A binder for this site on the YcgL domain-containing protein IMCC3135_29700, from Gammaproteobacteria, had to accommodate two kinds of chemistry at once: a helix on which leucine, isoleucine and alanine lay beside charged glutamates. Every structure and outcome described here was computed, and binding was never measured.

Target sequence: MQCYIYRSSIKDGLYVYLADEDGLERLPEPLRKQLGIPELSMTLDLQPDRKLGQENTQLVLENLESQGFHVQMPRDVEQLLEQIARNAQNKHQGNTGKD

Starting nanobody (VHH): EVQLVESGGGLVQPGGSLRLSCAASGRTSSIGLMAWYRQAPGKGRELVAGITSGGRIFYADSVKGRFTISRDNAKNTLYLQMNSLRPEDTAVYYCAAIALVGFDLYNPGEKFRFYWGQGTLVTVSS

The predicted pose of the binder on its target:
Amino acid sequence: MQCYIYRSSIKDGLYVYLADEDGLERLPEPLRKQLGIPELSMTLDLQPDRKLGQENTQLVLENLESQGFHVQMPRDVEQLLEQIARNAQNKHQGNTGKD
Amino acid sequence: EVQLVESGGGLVQPGGSLRLSCAASGRTSSIGLMAWYRQAPGKGRELVAGITSGGRIFYADSVKGRFTISRDNAKNTLYLQMNSLRPEDTAVYYCAAIALVGFDLYNPGEKFRFYWGQGTLVTVSS
């Protein structure tokens, strides 16, 4: 599958994988704001056996097929998400997130 | 905006296996992480396993090597394969999702929202 990888101009480490070049316009508005003026980082032929540096290739392919894009979050955000999930233990009555 | 529905719970003998499913619907594109939690009678809720949108997987120490988390994005479904079940695994199992409210990545710790399923009961007993 041909894949277009864009880098955010605003948030270091944020990338979006697209199934086609026109896909930027179809992204959710809040995500488009986080990308700023995105820069094409690379184009690649993404096959199931292709290894990606940070992401799981099969998950990326599934997202491209199901929704047309995949968000690669900065590594520090993914680590924070795990910590938030681990901290949510024993909290039955309140929100553990911030609204 | 995210609804989670668990299924697959039941009664099983020690050493047995069960597979839990969690169907997600609604605004699932903002989900950054999905996880399984469990709550045994008289105890607090504990994390079992999680998977990030990037495919990073983590487990509680008590289930490593016995449980496997996975996700089918085409069906928006989270799975938990539970093998070598023990009586102490008896609990209500909850599916959870952490959503990035508005995709705000500048202060991610301040802009998350948890969504919870209703739970599915797993009983491991002779």

Numbering ran sequentially along each chain, without an antibody scheme. Initially, binder Leu33, Phe58, Ile98, Phe112 and Phe114 lay along the target helix between Leu81 and Ala88, while binder Thr52 and Arg56 met its glutamates. Each mutant was made from, and compared with, the current lead, at first the starting design.

With methionine in place of Gly54 and tyrosine in place of Phe114, the nanobody was predicted to bind more weakly. Gly54, in CDR2, had made backbone hydrogen bonds to target Asn56 and Glu78, and Phe114, in CDR3, had covered target Ile84 and Ala88. The mutant could not be placed reliably, so its contacts were unknown.

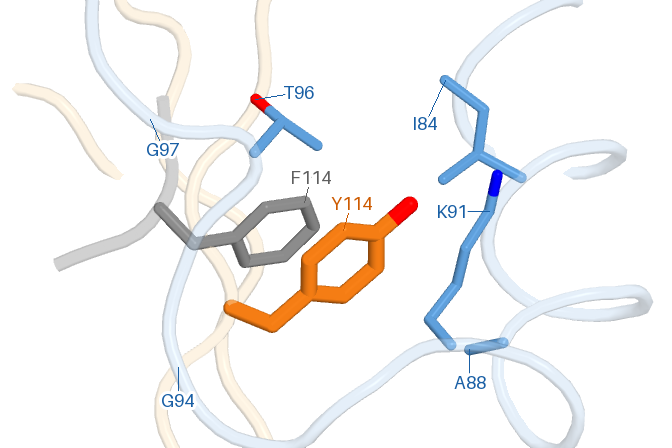
Tyrosine (orange, new) in place of binder Phe114 (gray, old), with target residues including Ile84 and Ala88 in blue. Dashes in these pictures mark polar contacts in a single prediction; the text counts only contacts that most of the models share.

Phenylalanine in place of Gly54, with asparagine in place of Asp104, reduced predicted binding. Asp104, in CDR3, had only grazed target Gln34. A ring may have disturbed the hydrogen-bonded CDR2 backbone, but no dependable complex emerged to show this.

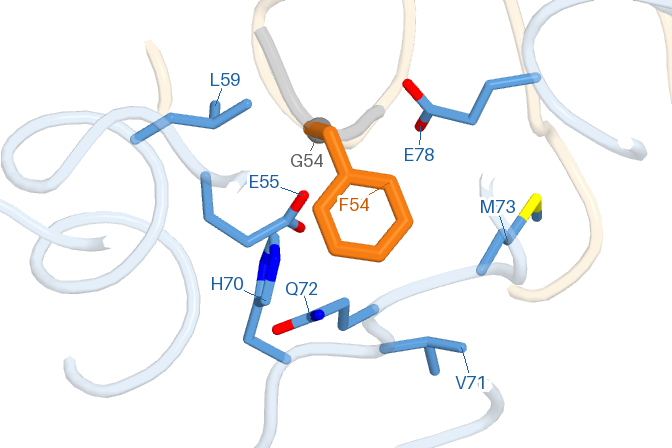
Phenylalanine in place of binder Gly54, overlaid on the earlier pose near target Leu59, His70 and Glu78.

Arginine in place of Phe58 and lysine in place of Ile98 greatly reduced predicted binding. Both original residues, in CDR2 and CDR3 respectively, had rested against target Ala85, and Phe58 also against target Glu82. The new pose was uncertain, but burying charges beside an alanine methyl group was a plausible cost.

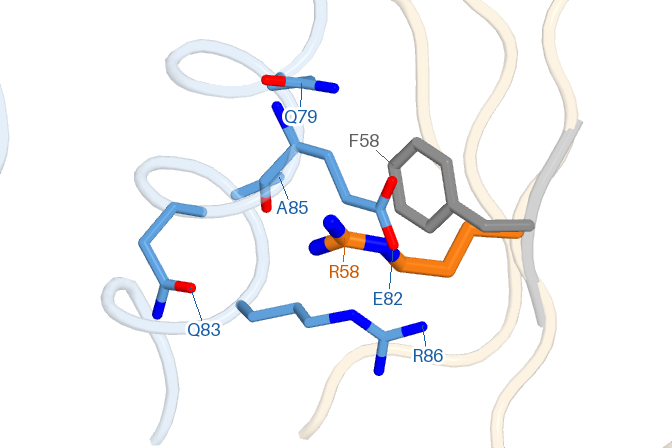
Arginine in place of binder Phe58, overlaid on the earlier pose near target Glu82, Ala85 and Arg86.

A mutant with alanine in place of Gly54 and leucine in place of Phe58 was predicted to bind more weakly. It restricted a flexible backbone position and removed the flat ring lying on target Glu82 and Ala85. With no trustworthy pose, either substitution could have been responsible.

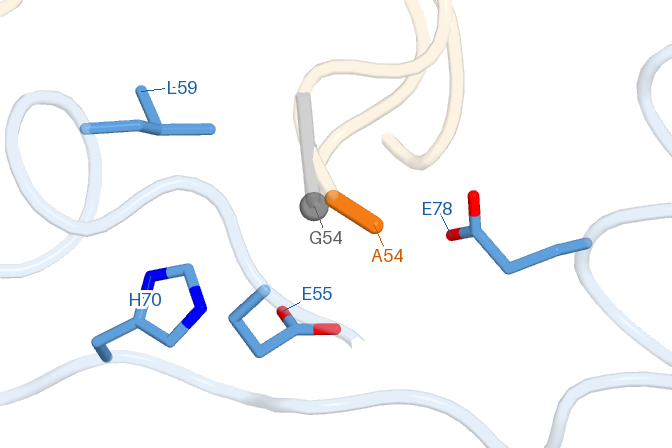
Alanine in place of binder Gly54, with target Glu55, Leu59, His70 and Glu78.

Tyrosine in place of both Phe58 and Phe114 lowered predicted binding. The rings that had met target Glu82, Ile84, Ala85 and Ala88 each gained only a hydroxyl. Those groups perhaps lacked room or hydrogen-bond partners, although the geometry remained unresolved.

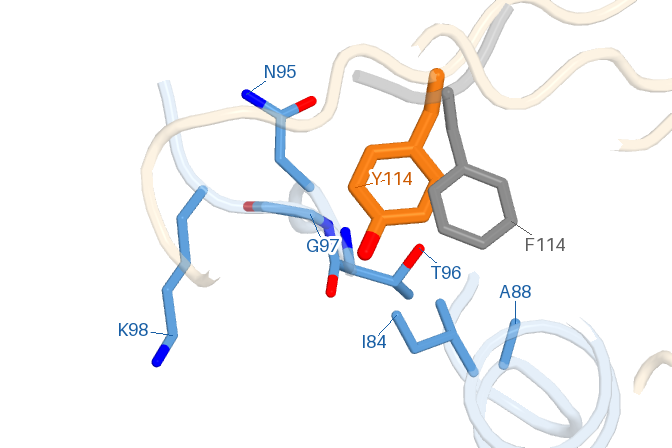
Tyrosine in place of binder Phe114, superimposed on the earlier pose near target Ile84 and Ala88.

Lysine in place of Gly54 and isoleucine in place of Leu100 left predicted binding essentially unchanged. The pose shifted: the lysine lay against target Glu78, and CDR3 position 100 moved from target Met73 to Leu81. Binder Phe103 lost target Pro30 and Leu31, and binder Asn73 lost its packing against target Glu62. Gains and losses apparently balanced, and the current lead was retained.

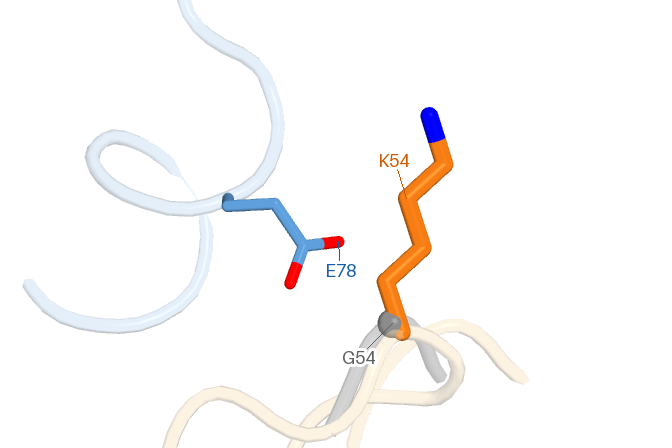
Lysine in place of binder Gly54 beside target Glu78, with the old binder overlaid on the new pose.

With aspartate in place of Leu105 and valine in place of Phe114, predicted binding was reduced. Leu105, in CDR3, had nestled among target Lys11, Leu14 and Val77. A carboxylate probably suited that largely nonpolar patch poorly, and valine offered the helix less surface, but no reliable pose confirmed either idea.

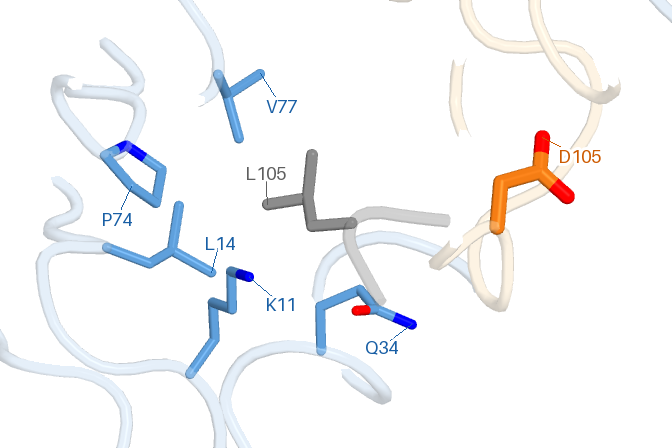
Aspartate in place of binder Leu105, overlaid on the earlier pose near target Lys11, Leu14 and Val77.

Aspartate in place of Leu33 and leucine in place of Arg113 gave a mutant predicted to bind far more weakly. Leu33, in CDR1, had contacted target Leu81 and Ala85, whereas Arg113, in CDR3, had no steady partner. Although the complex was poorly defined, charge against the nonpolar helix face seemed the likelier cause.

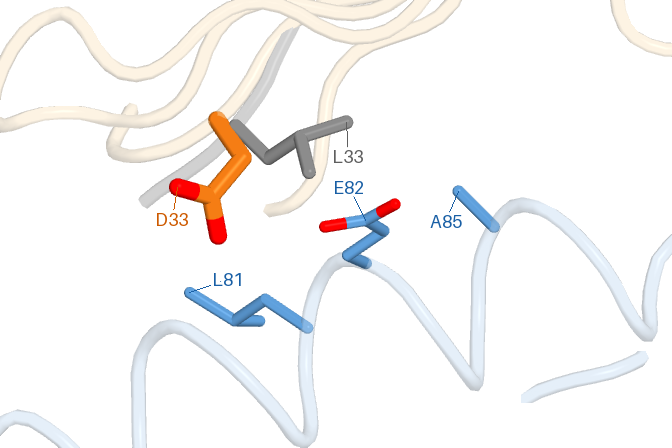
Aspartate in place of binder Leu33, superimposed on the earlier pose near target Leu81, Glu82 and Ala85.

Tyrosine in place of both Gly54 and Arg56 weakened predicted binding. Arg56, in CDR2, had formed a salt bridge with target Glu82, which a neutral ring could not reproduce. That loss may have contributed, though the mutant found no convincing orientation.

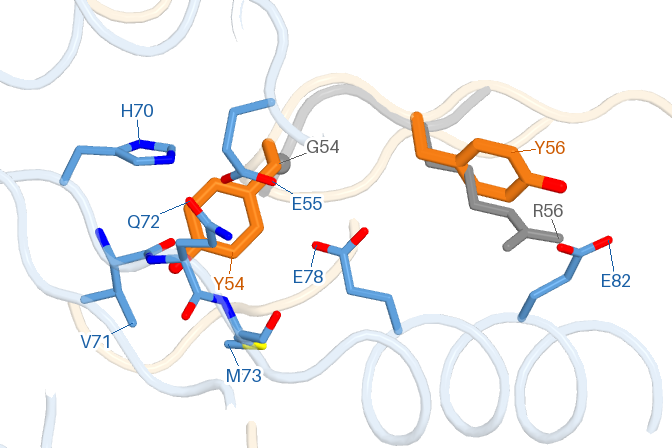
Tyrosines in place of binder Gly54 and Arg56, overlaid on the earlier pose near target His70, Glu78 and Glu82.

Carrying phenylalanine in place of Tyr106 and threonine in place of Phe112, the nanobody was predicted to bind more tightly and became the current lead. Within CDR3, Tyr106 had only brushed target Ile10 and Gln34, whereas phenylalanine settled against both and against target Lys11. Thr112 kept little of the former contact with target Leu81 and Ile84, and binder Asp72 approached the like-charged target Glu62. Closer packing without the hydroxyl may have outweighed these changes, but neither substitution was tested alone.

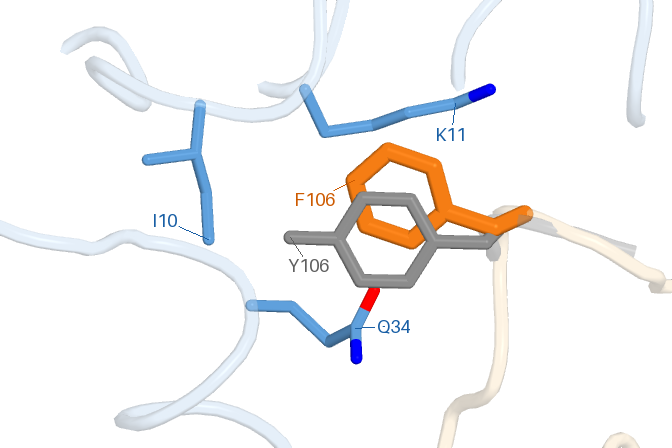
Phenylalanine in place of binder Tyr106, with target Ile10, Lys11 and Gln34.

Asparagine in place of Asp104 and leucine in place of Pro108 improved predicted binding, and both were carried forward. Binder position 104 still grazed target Gln34, and Leu108, also in CDR3, met target Val77 and Leu80 as proline had. Binder Leu105 lost a backbone hydrogen bond to target Gln34, and binder Phe106 withdrew from target Ile10 and Gln34. The contacts therefore did not explain the gain.

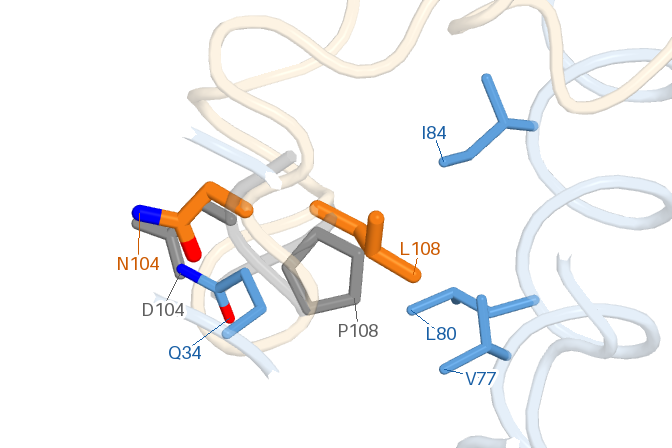
Leucine in place of binder Pro108 and asparagine in place of Asp104, with target Gln34, Val77 and Leu80.

Threonine in place of Ile31, with glycine in place of Ser53, reduced predicted binding. CDR1 position 31 had no steady contact before or after, and CDR2 position 53 only skimmed the target. Framework Arg45 lost its backbone hydrogen bond to target Asn90, while binder Leu105 gained target Pro74. No local contact accounted for the decline.

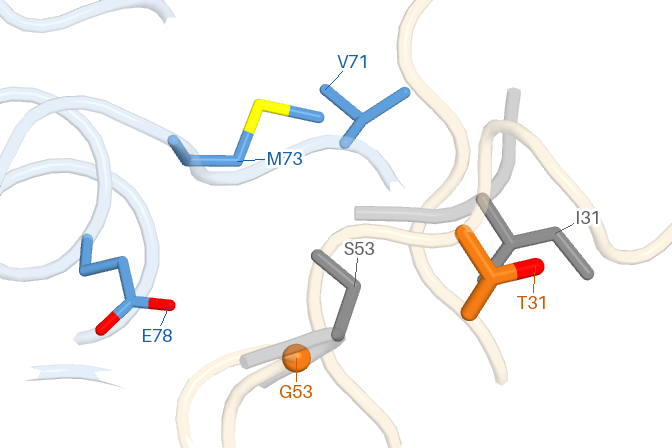
Glycine in place of binder Ser53 and threonine in place of Ile31, with target Val71, Met73 and Glu78.

With methionine in place of Phe114 as its only substitution, a mutant was predicted to bind more tightly and became the current lead. Methionine kept the contact with target Ala88 and gave up target Ile84, which binder Ile98 now reached. The flexible, still nonpolar chain may have let its neighbor fit the helix better.

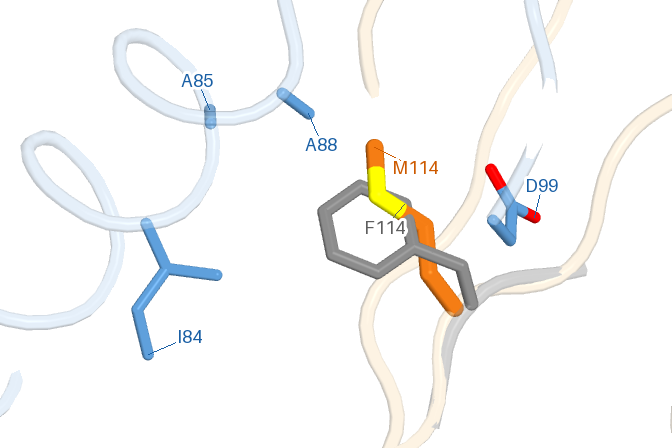
Methionine in place of binder Phe114, with target Ile84, Ala85 and Ala88.

Lysine in place of Arg56 and isoleucine in place of Thr112 left predicted binding about the same, and neither was kept. Lysine preserved the salt bridge to target Glu82 but merely lay against target Glu78, where arginine had made a salt bridge and a hydrogen bond to the backbone. Isoleucine gained contact with target Ile84, possibly compensating.

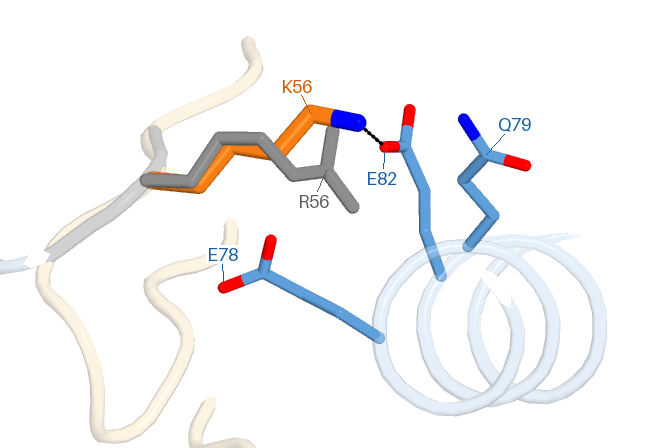
Lysine in place of binder Arg56, with target Glu78, Gln79 and Glu82.

Leucine in place of Asn104 and tyrosine in place of Phe106 sharply reduced predicted binding. Leucine still scarcely reached target Gln34, while the ring exchanged target Lys11 for Gln34. Farther away, binder Arg56 lost its hydrogen bond to the backbone of target Glu78, and framework Arg71 left target Leu59, suggesting a disturbance that spread beyond CDR3.

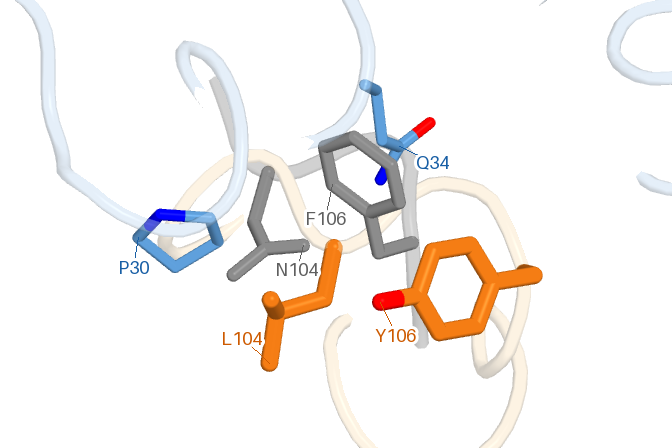
Tyrosine in place of binder Phe106 and leucine in place of Asn104 near target Pro30 and Gln34, with the old binder overlaid on the new pose.

With tryptophan in place of Gly55 and valine in place of Phe103, the nanobody was predicted to bind much more weakly. Phe103, in CDR3, had covered target Pro28, Pro30 and Leu31, whereas valine made no steady contact. Tryptophan leaned on target Leu59, which glycine had only brushed, but binder Gly54 lost its hydrogen bond to target Asn56 and binder Arg56 its salt bridge to target Glu82. Both the uncovered patch and a rearranged CDR2 could have contributed.

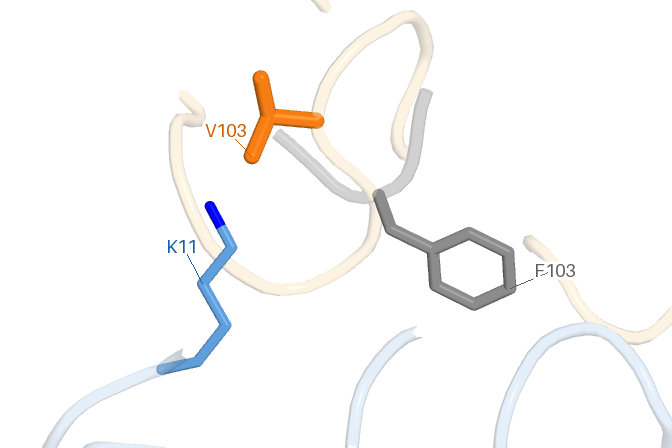
Valine in place of binder Phe103, with target Lys11 and the old binder overlaid on the new pose.

The best design carried Asn104, Phe106, Leu108, Thr112 and Met114, all in CDR3, and was predicted to bind far more tightly than the starting nanobody.

Final sequence: EVQLVESGGGLVQPGGSLRLSCAASGRTSSIGLMAWYRQAPGKGRELVAGITSGGRIFYADSVKGRFTISRDNAKNTLYLQMNSLRPEDTAVYYCAAIALVGFNLFNLGEKTRMYWGQGTLVTVSS

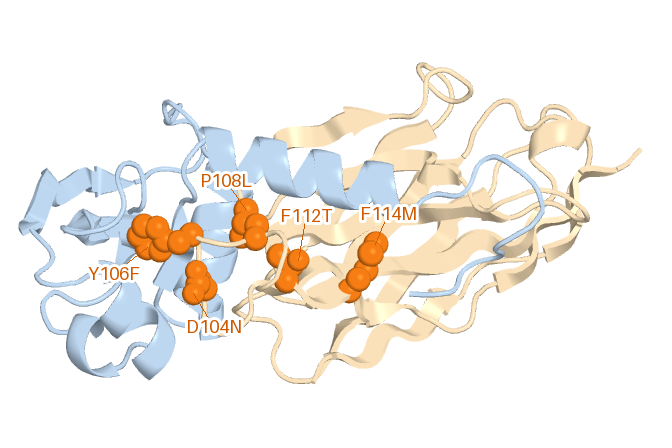
The final complex, with the target pale blue, the binder pale orange and the substituted side chains as orange spheres.

Overall, the predictions favored nonpolar binder side chains along the target helix: Leu108 on target Val77 and Leu80, Leu33 on target Leu81, Phe58 against target Glu82, Ile98 on target Ile84 and Ala85, and Met114 on target Ala88. Binder Phe103, Leu105 and Phe106 extended this packing to neighboring patches. The target's Glu78 and Glu82 were met by a hydrogen bond from binder Thr52 and a positive charge at binder position 56, while framework Tyr37, Arg45 and Asn73 added hydrogen bonds. Binder position 112 did not need a ring.

The predictions disfavored mutants with charge at binder positions 33, 58, 98 or 105, tyrosine at 56, 58, 106 or 114, or valine at 103 or 114, and no replacement of Gly54 came with a gain. Because those substitutions were made in pairs, each warning remained an inference; only the preference for methionine over phenylalanine at binder position 114 was shown in isolation.